Engineer: The target is a TNFR-Cys domain-containing protein from Coccidioides, possibly just one domain of it: MKSFTVLASAVLLALSLPTTYASPAEIRSSSGHQCTTYSRLLREENCAAVLRNGGGERKQRCLNIKDKRDFGCKNCEESRFRYQEASCDQCIKGPCESTCNEFRNRIEIYC

The starting binder is a nanobody, numbered sequentially along the chain rather than by an antibody scheme: DVQLQESGGGLVQAGGSLRLSCAASGSIDLMYKIGWWRQAPGKEREFVARIITGTTKDLADSVKGRFTISIDSAENTLALQMNRLKPEDTAVYYCFAYFDGDYWGQGTQVTVSS

The predicted pose of the binder on its target:
């Protein structure tokens, strides 16, 4: 039983703008698990202390890391929601494959 | 790793107040989500209140206007102020955080009598 699972309406798939997905070299250079990777980096860089008491370049670096983590985690949640909404667990073969592969790919990138 | 420990539960009369606290081993300011869920006997765990990215507060309709959620950055604690308690609020209350995965506290019992 997945505790993050949220059911919502069929208002969907406005993926009409994959440019944020395709263009930003930073996301592509991170290549996978953006939520967990940048969460780990926040811990490793001691960003709690830096953001509270630091300044200059270290503070700016930690703000950037936090922004990337927040973006990754938001997209991870959205992709998991859409995967469940589309019943991709039950997608064996047919027209659902293309859509569900896209959601699986986004889960890999963001979660 | 994130460890969460609740405190402040207890027995209180209907109409009374309680303040729950959740101490975290990791920095609360950096959690993507942190909040409270509750579970009454024989029921599924249900959402109570949360803070997203340290800024956005979201409360269940059943507790809006009665409960307040807040972070104390200096103490590194999450608080739930519960006012005008009703018997329906009786449950085990769990602290929850999402950082690089789900983290749950052990729970604290809140019992609202008569």
């Amino acid at each position: 039983m997945k505790s993050f699972t949220v059911l919502a309406s069929a208002v969907l798939l406005a993926l009409s703008l994959p440019t944020t997905y395709a263009s930003p070299a930073e996301i592509r250079s991170s290549s996978g698990h953006q939520c967990t990777t940048y969460s780990r980096l926040l811990r490793e860089e001691n960003c709690a202390a830096v953001l509270r008491n630091g300044g200059g370049e270290r503070k700016q670096r930690c703000l950037n890391i936090k922004d990337k983590r927040d973006f990754g985690c938001k997209n991870c949640e959205e992709s998991r929601f859409r995967y469940q909404e589309a019943s991709c667990d039950q997608c064996i073969k047919g027209p659902c494959e293309s859509t569900c592969n896209e959601f699986r790919n986004r889960i890999e990138i963001y979660c | 790793d994130v460890q969460l420990q609740e405190s402040g539960g207890g027995l209180v009369q209907a109409g009374g107040s309680l303040r729950l606290s959740c101490a975290a081993s990791g920095s609360i300011d950096l959690m993507y989500k942190i909040g409270w869920w509750r579970q009454a006997p024989g029921k599924e765990r249900e959402f109570v209140a949360r803070i997203i990215t340290g800024t956005t507060k979201d409360l269940a309709d059943s507790v809006k206007g009665r409960f307040t959620i807040s972070i104390d950055s200096a103490e590194n604690t999450l608080a739930l102020q519960m006012n005008r308690l009703k018997p329906e609020d009786t449950a085990v209350y769990y602290c929850f955080a999402y950082f690089d995965g789900d983290y749950w506290g052990q729970g604290t019992q809140v019992t609202v009598s008569s």

How does it sit?

Analyst: Every structure and binding effect here is computed, and none is measured. The binder meets a helical surface through CDR1 and CDR3. In CDR1, D29 pairs with target R52, L30 lies against target L42, C47, A48 and K66, and Y32 and K33 both reach target E77. In CDR3, Y98 touches target C35, F99 rests on target S39, L42 and R43, and D100 pairs with that arginine.

Engineer: Evaluate M31L+T53S+Y98F. Binder M31 grazes target R69, T53 in CDR2 brushes target K66 and D70, and Y98 leans on target C35.

Analyst: It probably outperforms the starting design, and it becomes the parent. S53 hydrogen-bonds to K66 and D70, while L31 and F98 keep their predecessors' contacts. Binder D100 moves its salt bridge from target R43 to R40. The smaller serine may place its hydroxyl more easily, but the three substitutions cannot be credited separately.

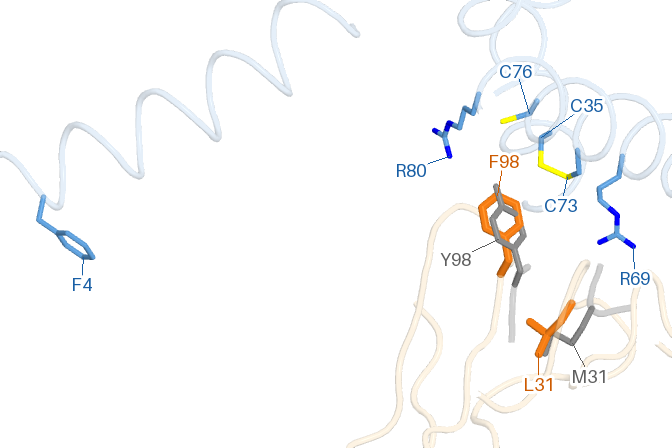
Y98F and M31L near target C35 and R69, with old side chains gray, new ones orange and target residues blue. Each close-up shows one of several predicted models, with close polar atoms joined by dashes; a bond that most other predictions lack is treated as absent in the text.

Engineer: In which direction does Y32H+S53R+F99Y push predicted binding? Binder Y32 covers target R69, D70 and C73, S53 has those hydrogen bonds, and F99 lies on target S39 and R43.

Analyst: Sharply downward, by prediction. No reliable pose emerges, so there are no new contacts to read. Three interface positions change together, and any of them could be responsible.

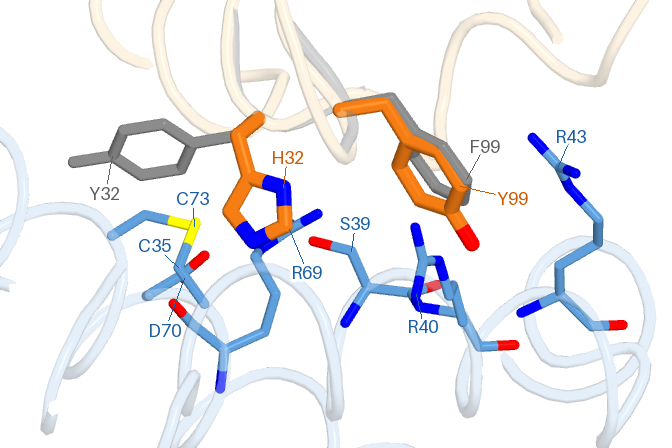
Y32H and F99Y on the parent's pose, near target S39, R43, R69 and D70.

Engineer: Does S53Y+F99W+D100N do anything to modelled binding? Besides S53 and F99, it replaces the aspartate that touches target T36 and pairs with R40.

Analyst: Yes, it is predicted to weaken it greatly, and the binder finds no convincing placement. Two bulkier side chains may crowd the interface just as a charge pair disappears.

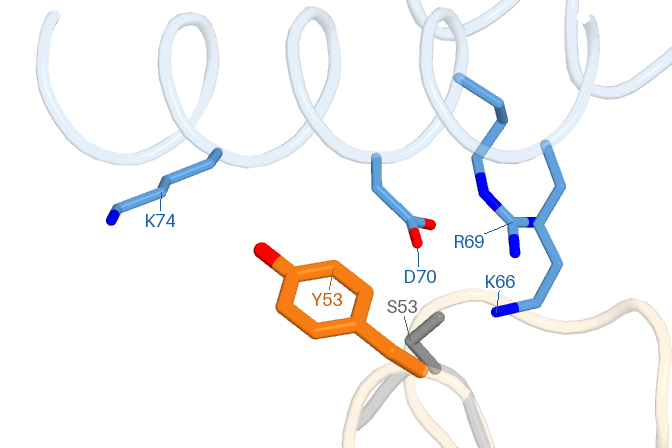
S53Y on the parent's pose, near target K66, R69, D70 and K74.

Engineer: Is L30F+L31M+S53T predicted to bind more tightly or more loosely than the parent? Binder L30 contacts target L42, R43, C47 and A48, and the other two substitutions restore starting residues beside target R69, K66 and D70.

Analyst: Neither; it is expected to bind about as well, and the parent stays. The pose shifts, with F30 reaching target L51, L63 and K66, and T53 resting against D70 without the serine's hydrogen bonds. Binder F99 gains some packing, but D29 loses its salt bridge to target R52. The gains and losses appear to cancel.

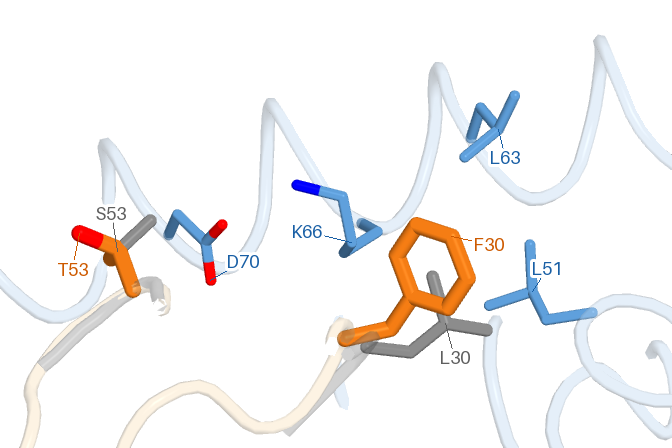
L30F and S53T near target L51, L63, K66 and D70, with the parent laid onto the new pose.

Engineer: Evaluate Y32Q by itself. The tyrosine spans target R69, D70 and C73.

Analyst: It probably underperforms the parent by a wide margin, with no trustworthy pose. Glutamine can form hydrogen bonds, but it lacks the broad, rigid ring that presumably seats CDR1 against this helix.

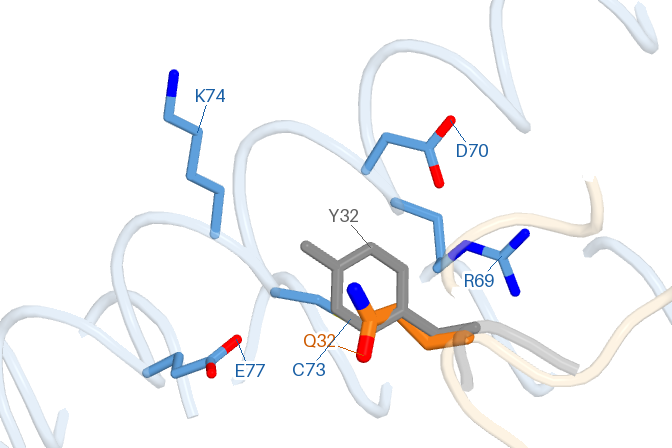
Y32Q near target R69, D70, C73, K74 and E77.

Engineer: Which way does Y32N push computed binding, with the same ring taken from the same patch?

Analyst: Steeply downward in the prediction, and the placement is again uncertain. Asparagine is shorter still. Two amides giving the same result suggest that polarity cannot substitute for the tyrosine's packing surface.

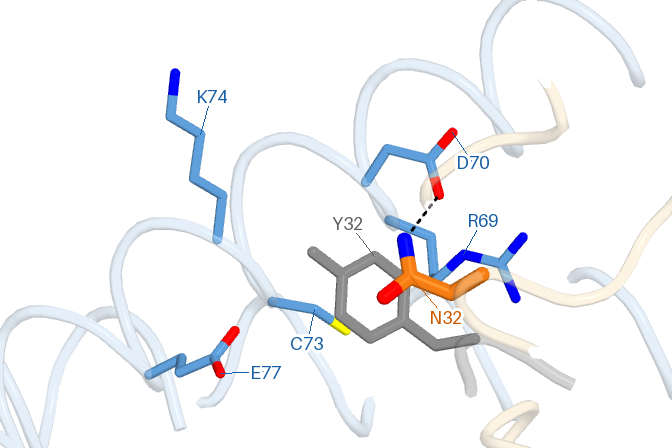
Y32N near target R69, D70, C73, K74 and E77.

Engineer: Does L30K+Y32W+D100Y change predicted binding at all? Binder L30 sits by target L42 and R43, Y32 by R69, and D100 by R40.

Analyst: Yes, modelled binding is far weaker, and no dependable pose forms. The candidate adds a positive charge and removes a negative one opposite target arginines, which plausibly hurts. That leaves the effect of tryptophan itself unknown.

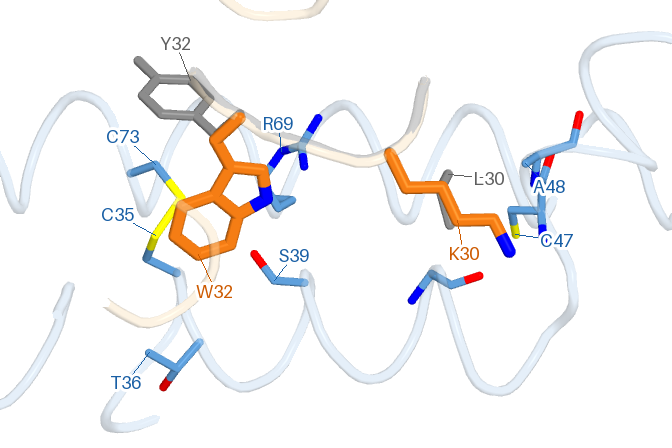
Y32W and L30K on the parent's pose, near target L42, C47, R69 and C73.

Engineer: Is F99L modelled as tighter or looser than the parent? The phenylalanine lies against target S39 and R43, and its backbone hydrogen-bonds to S39.

Analyst: Much looser, according to the prediction. L99 only skims target C35, S39, C73 and C76, and the hydrogen bond is gone. Its binder neighbours suffer too, as F98 leaves target C35 and D100 loses packing against R40. Hydrophobicity alone seems insufficient, perhaps because the flat ring positions the whole loop.

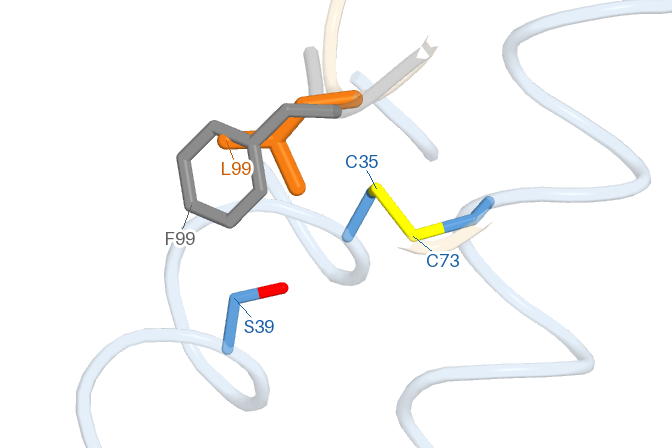
F99L near target C35, S39 and C73, with the parent laid onto the new pose.

Engineer: Evaluate L30D. The leucine touches target L42, R43, C47 and A48, with a backbone hydrogen bond to R69.

Analyst: It probably outperforms the parent, and it is carried forward. D30 gives up C47 and A48 but keeps the other contacts and adds a salt bridge to R43. Binder D102 also pairs with target R80. The site looks partly hydrophobic, yet complementing the arginine seems worth more than the lost packing.

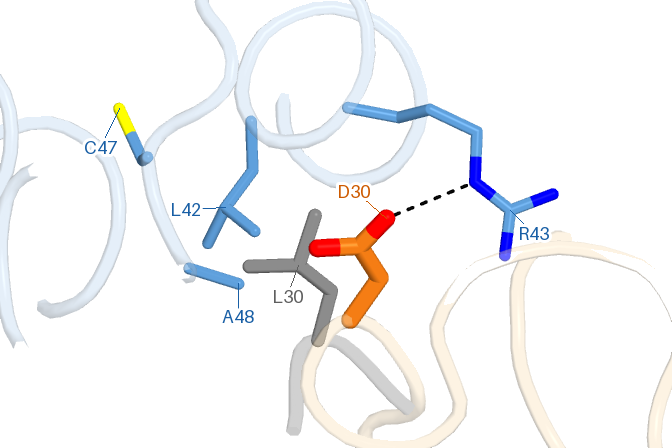
L30D near target L42, R43, C47 and A48.

Engineer: In which direction is D58E expected to push binding? This CDR2 aspartate has no lasting contact with the target.

Analyst: Nowhere; predicted binding stays put, and the parent is unchanged. E58 makes no persistent contact either, though binder K33 gains some packing against target E77. Keeping the charge at a position off the interface likely changes little.

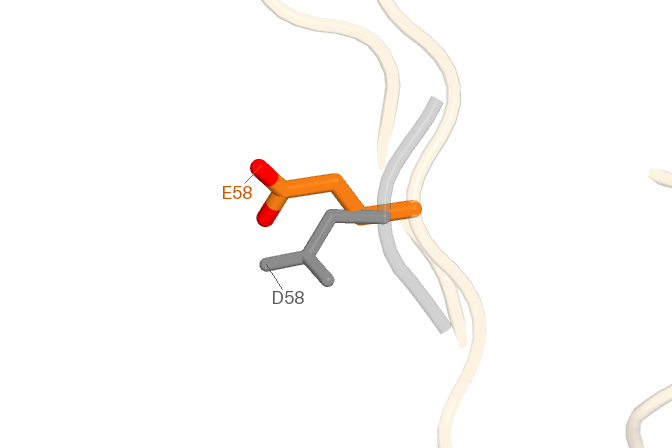
D58E, with no target residue close enough to be drawn.

Engineer: Does F99Y alone do anything? In this parent, F99 contacts target S39, R40 and R43, with its backbone hydrogen-bonded to S39.

Analyst: Yes, it weakens computed binding considerably. Y99 still lies against S39 and R43, but it loses R40, and its hydrogen bond now goes to the backbone of S39. Those modest changes don't fully explain so large a drop. Taken with the leucine result, they suggest a site particular about both shape and polarity.

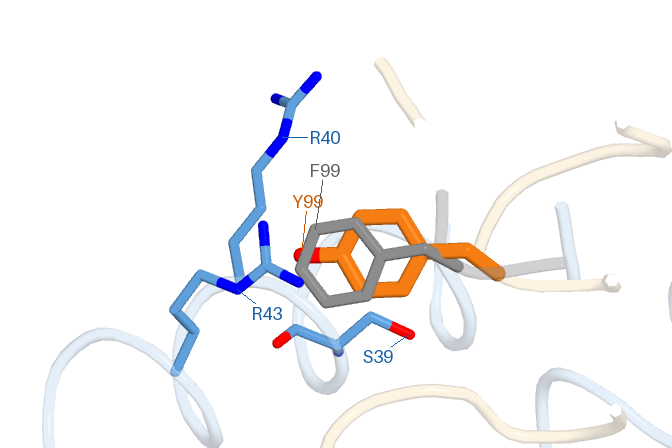
F99Y near target S39, R40 and R43.

Engineer: Is D100A predicted to bind more tightly or more loosely? The aspartate touches target T36 and forms a salt bridge with R40.

Analyst: It is expected to bind far more loosely. The pose shifts, and A100 ends up against target C111. Despite a few new contacts, binder D30, Y32 and F98 lose packing against target L42, R69 and C35, respectively. The salt bridge may help hold both loops in register.

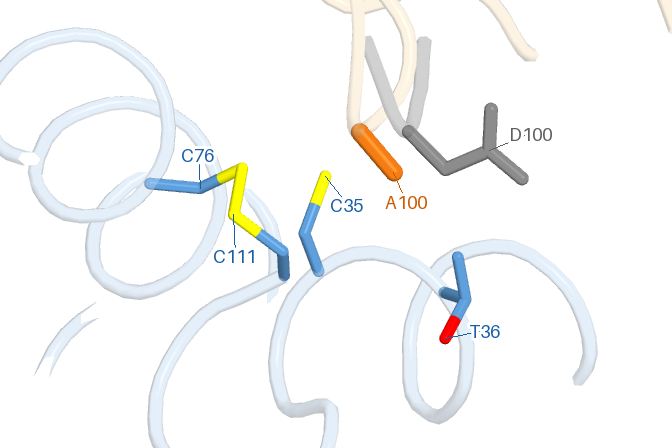
D100A near target C35, T36, C76 and C111, with the parent laid onto the new pose.

Engineer: Evaluate K33S. This CDR1 lysine forms a salt bridge with target E77.

Analyst: It probably outperforms the parent, and it takes over that role. S33 hardly reaches E77, but the pose shifts and binder R50, in CDR2, pairs with the glutamate instead. Binder F99 loses its contact with target R40. The short serine may make room for the arginine, so E77 keeps a partner while the binder carries less positive charge toward a basic surface.

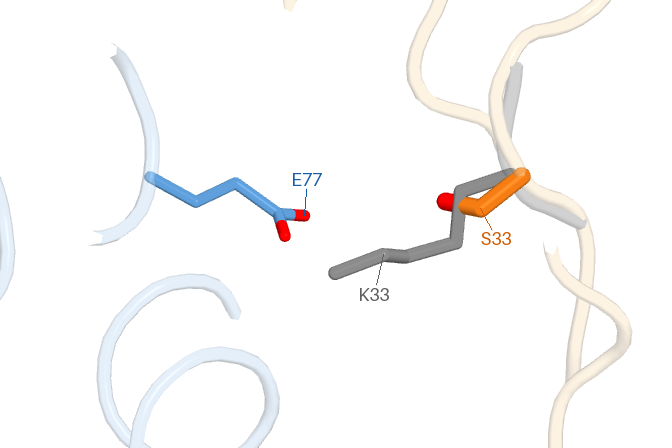
K33S near target E77, with the parent laid onto the new pose.

Engineer: Which way does Y32Q push modelled binding in this parent, where the tyrosine covers target K74 as well as R69, D70 and C73?

Analyst: Far downward, the prediction says, with no credible pose. The same result in two backgrounds supports the idea that the ring is an anchor.

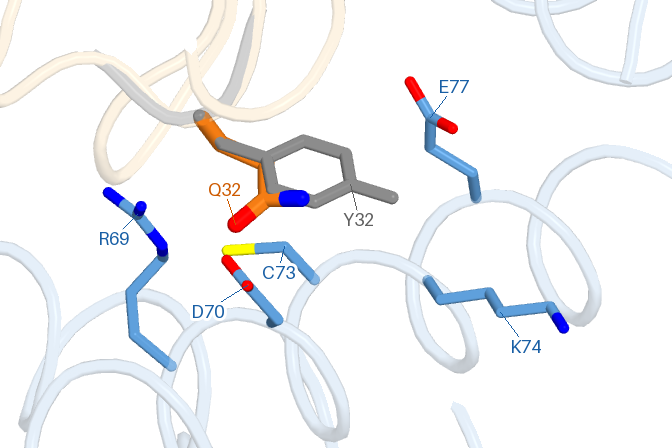
Y32Q on the parent's pose, near target R69, D70, C73 and K74.

Engineer: Does D100N have any effect on its own? The aspartate pairs with target R40 and touches T36, to which its backbone also hydrogen-bonds.

Analyst: Yes, it is predicted to weaken binding greatly. N100 still touches T36 but loses the hydrogen bond and all contact with R40. Binder D1 also loses a backbone hydrogen bond to target R43. Asparagine nearly matches aspartate in shape, so this result and the alanine one point to the negative charge as what matters.

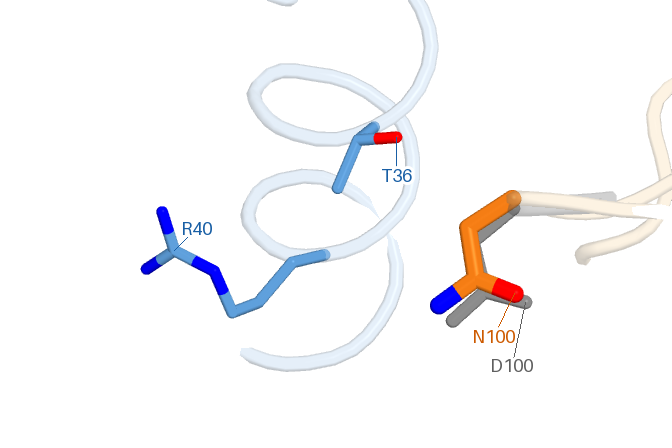
D100N near target T36 and R40.

Engineer: Is L31I+S53V+D102E expected to be tighter or looser than the parent? Binder L31 grazes target R69, S53 hydrogen-bonds to K66 and D70, and D102 pairs with R80.

Analyst: Far looser as modelled, and no pose is well supported. Valine has no hydroxyl for those hydrogen bonds, and the longer glutamate might misplace its charge, but neither explanation is isolated.

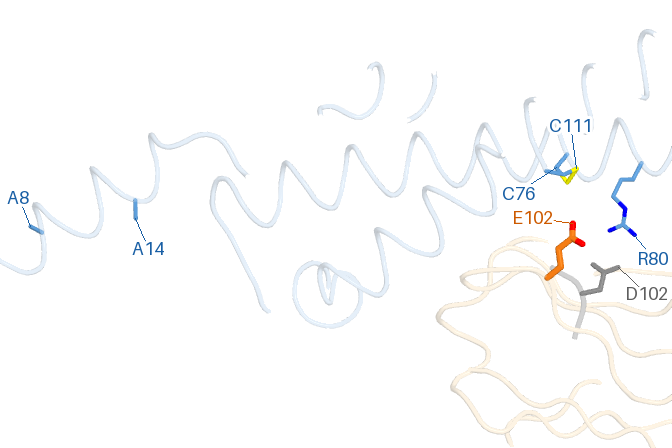
D102E near target C76, R80 and C111.

Engineer: Which design is best overall?

Analyst: The one carrying L30D+M31L+K33S+T53S+Y98F, which is predicted to bind far better than the start, with a confidently modelled interface: DVQLQESGGGLVQAGGSLRLSCAASGSIDDLYSIGWWRQAPGKEREFVARIISGTTKDLADSVKGRFTISIDSAENTLALQMNRLKPEDTAVYYCFAFFDGDYWGQGTQVTVSS

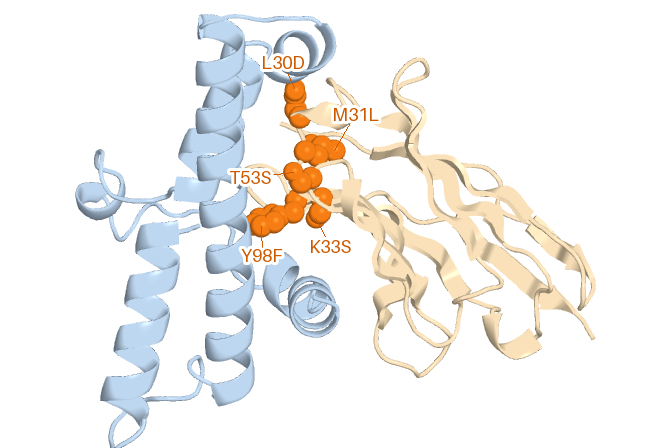
The whole final complex, with the target pale blue, the binder pale orange and side chains that differ from the start as orange spheres.

Engineer: So what does this target want from a binder?

Analyst: The predictions favor acidic residues facing its arginines. Binder D29 meets target R52, D30 meets R43, D100 meets R40 and D102 meets R80, with single substitutions supporting D30 and D100 most directly. They also favor two particular rings, binder Y32 across target R69, D70, C73 and K74, and binder F99 against target S39 and R43.

Around those anchors, binder F98 lies against target C35, C73, C76 and E77, and a small hydroxyl side chain at binder position 53 appears to suit target K66 and D70. Serine at binder position 33 is favored over lysine, with R50 supplying the partner for target E77.

The predictions argue against amides at binder position 32, leucine or tyrosine at 99, and removing the charge at 100. Larger or nonpolar residues at 53 deserve caution, although they appear only alongside other substitutions.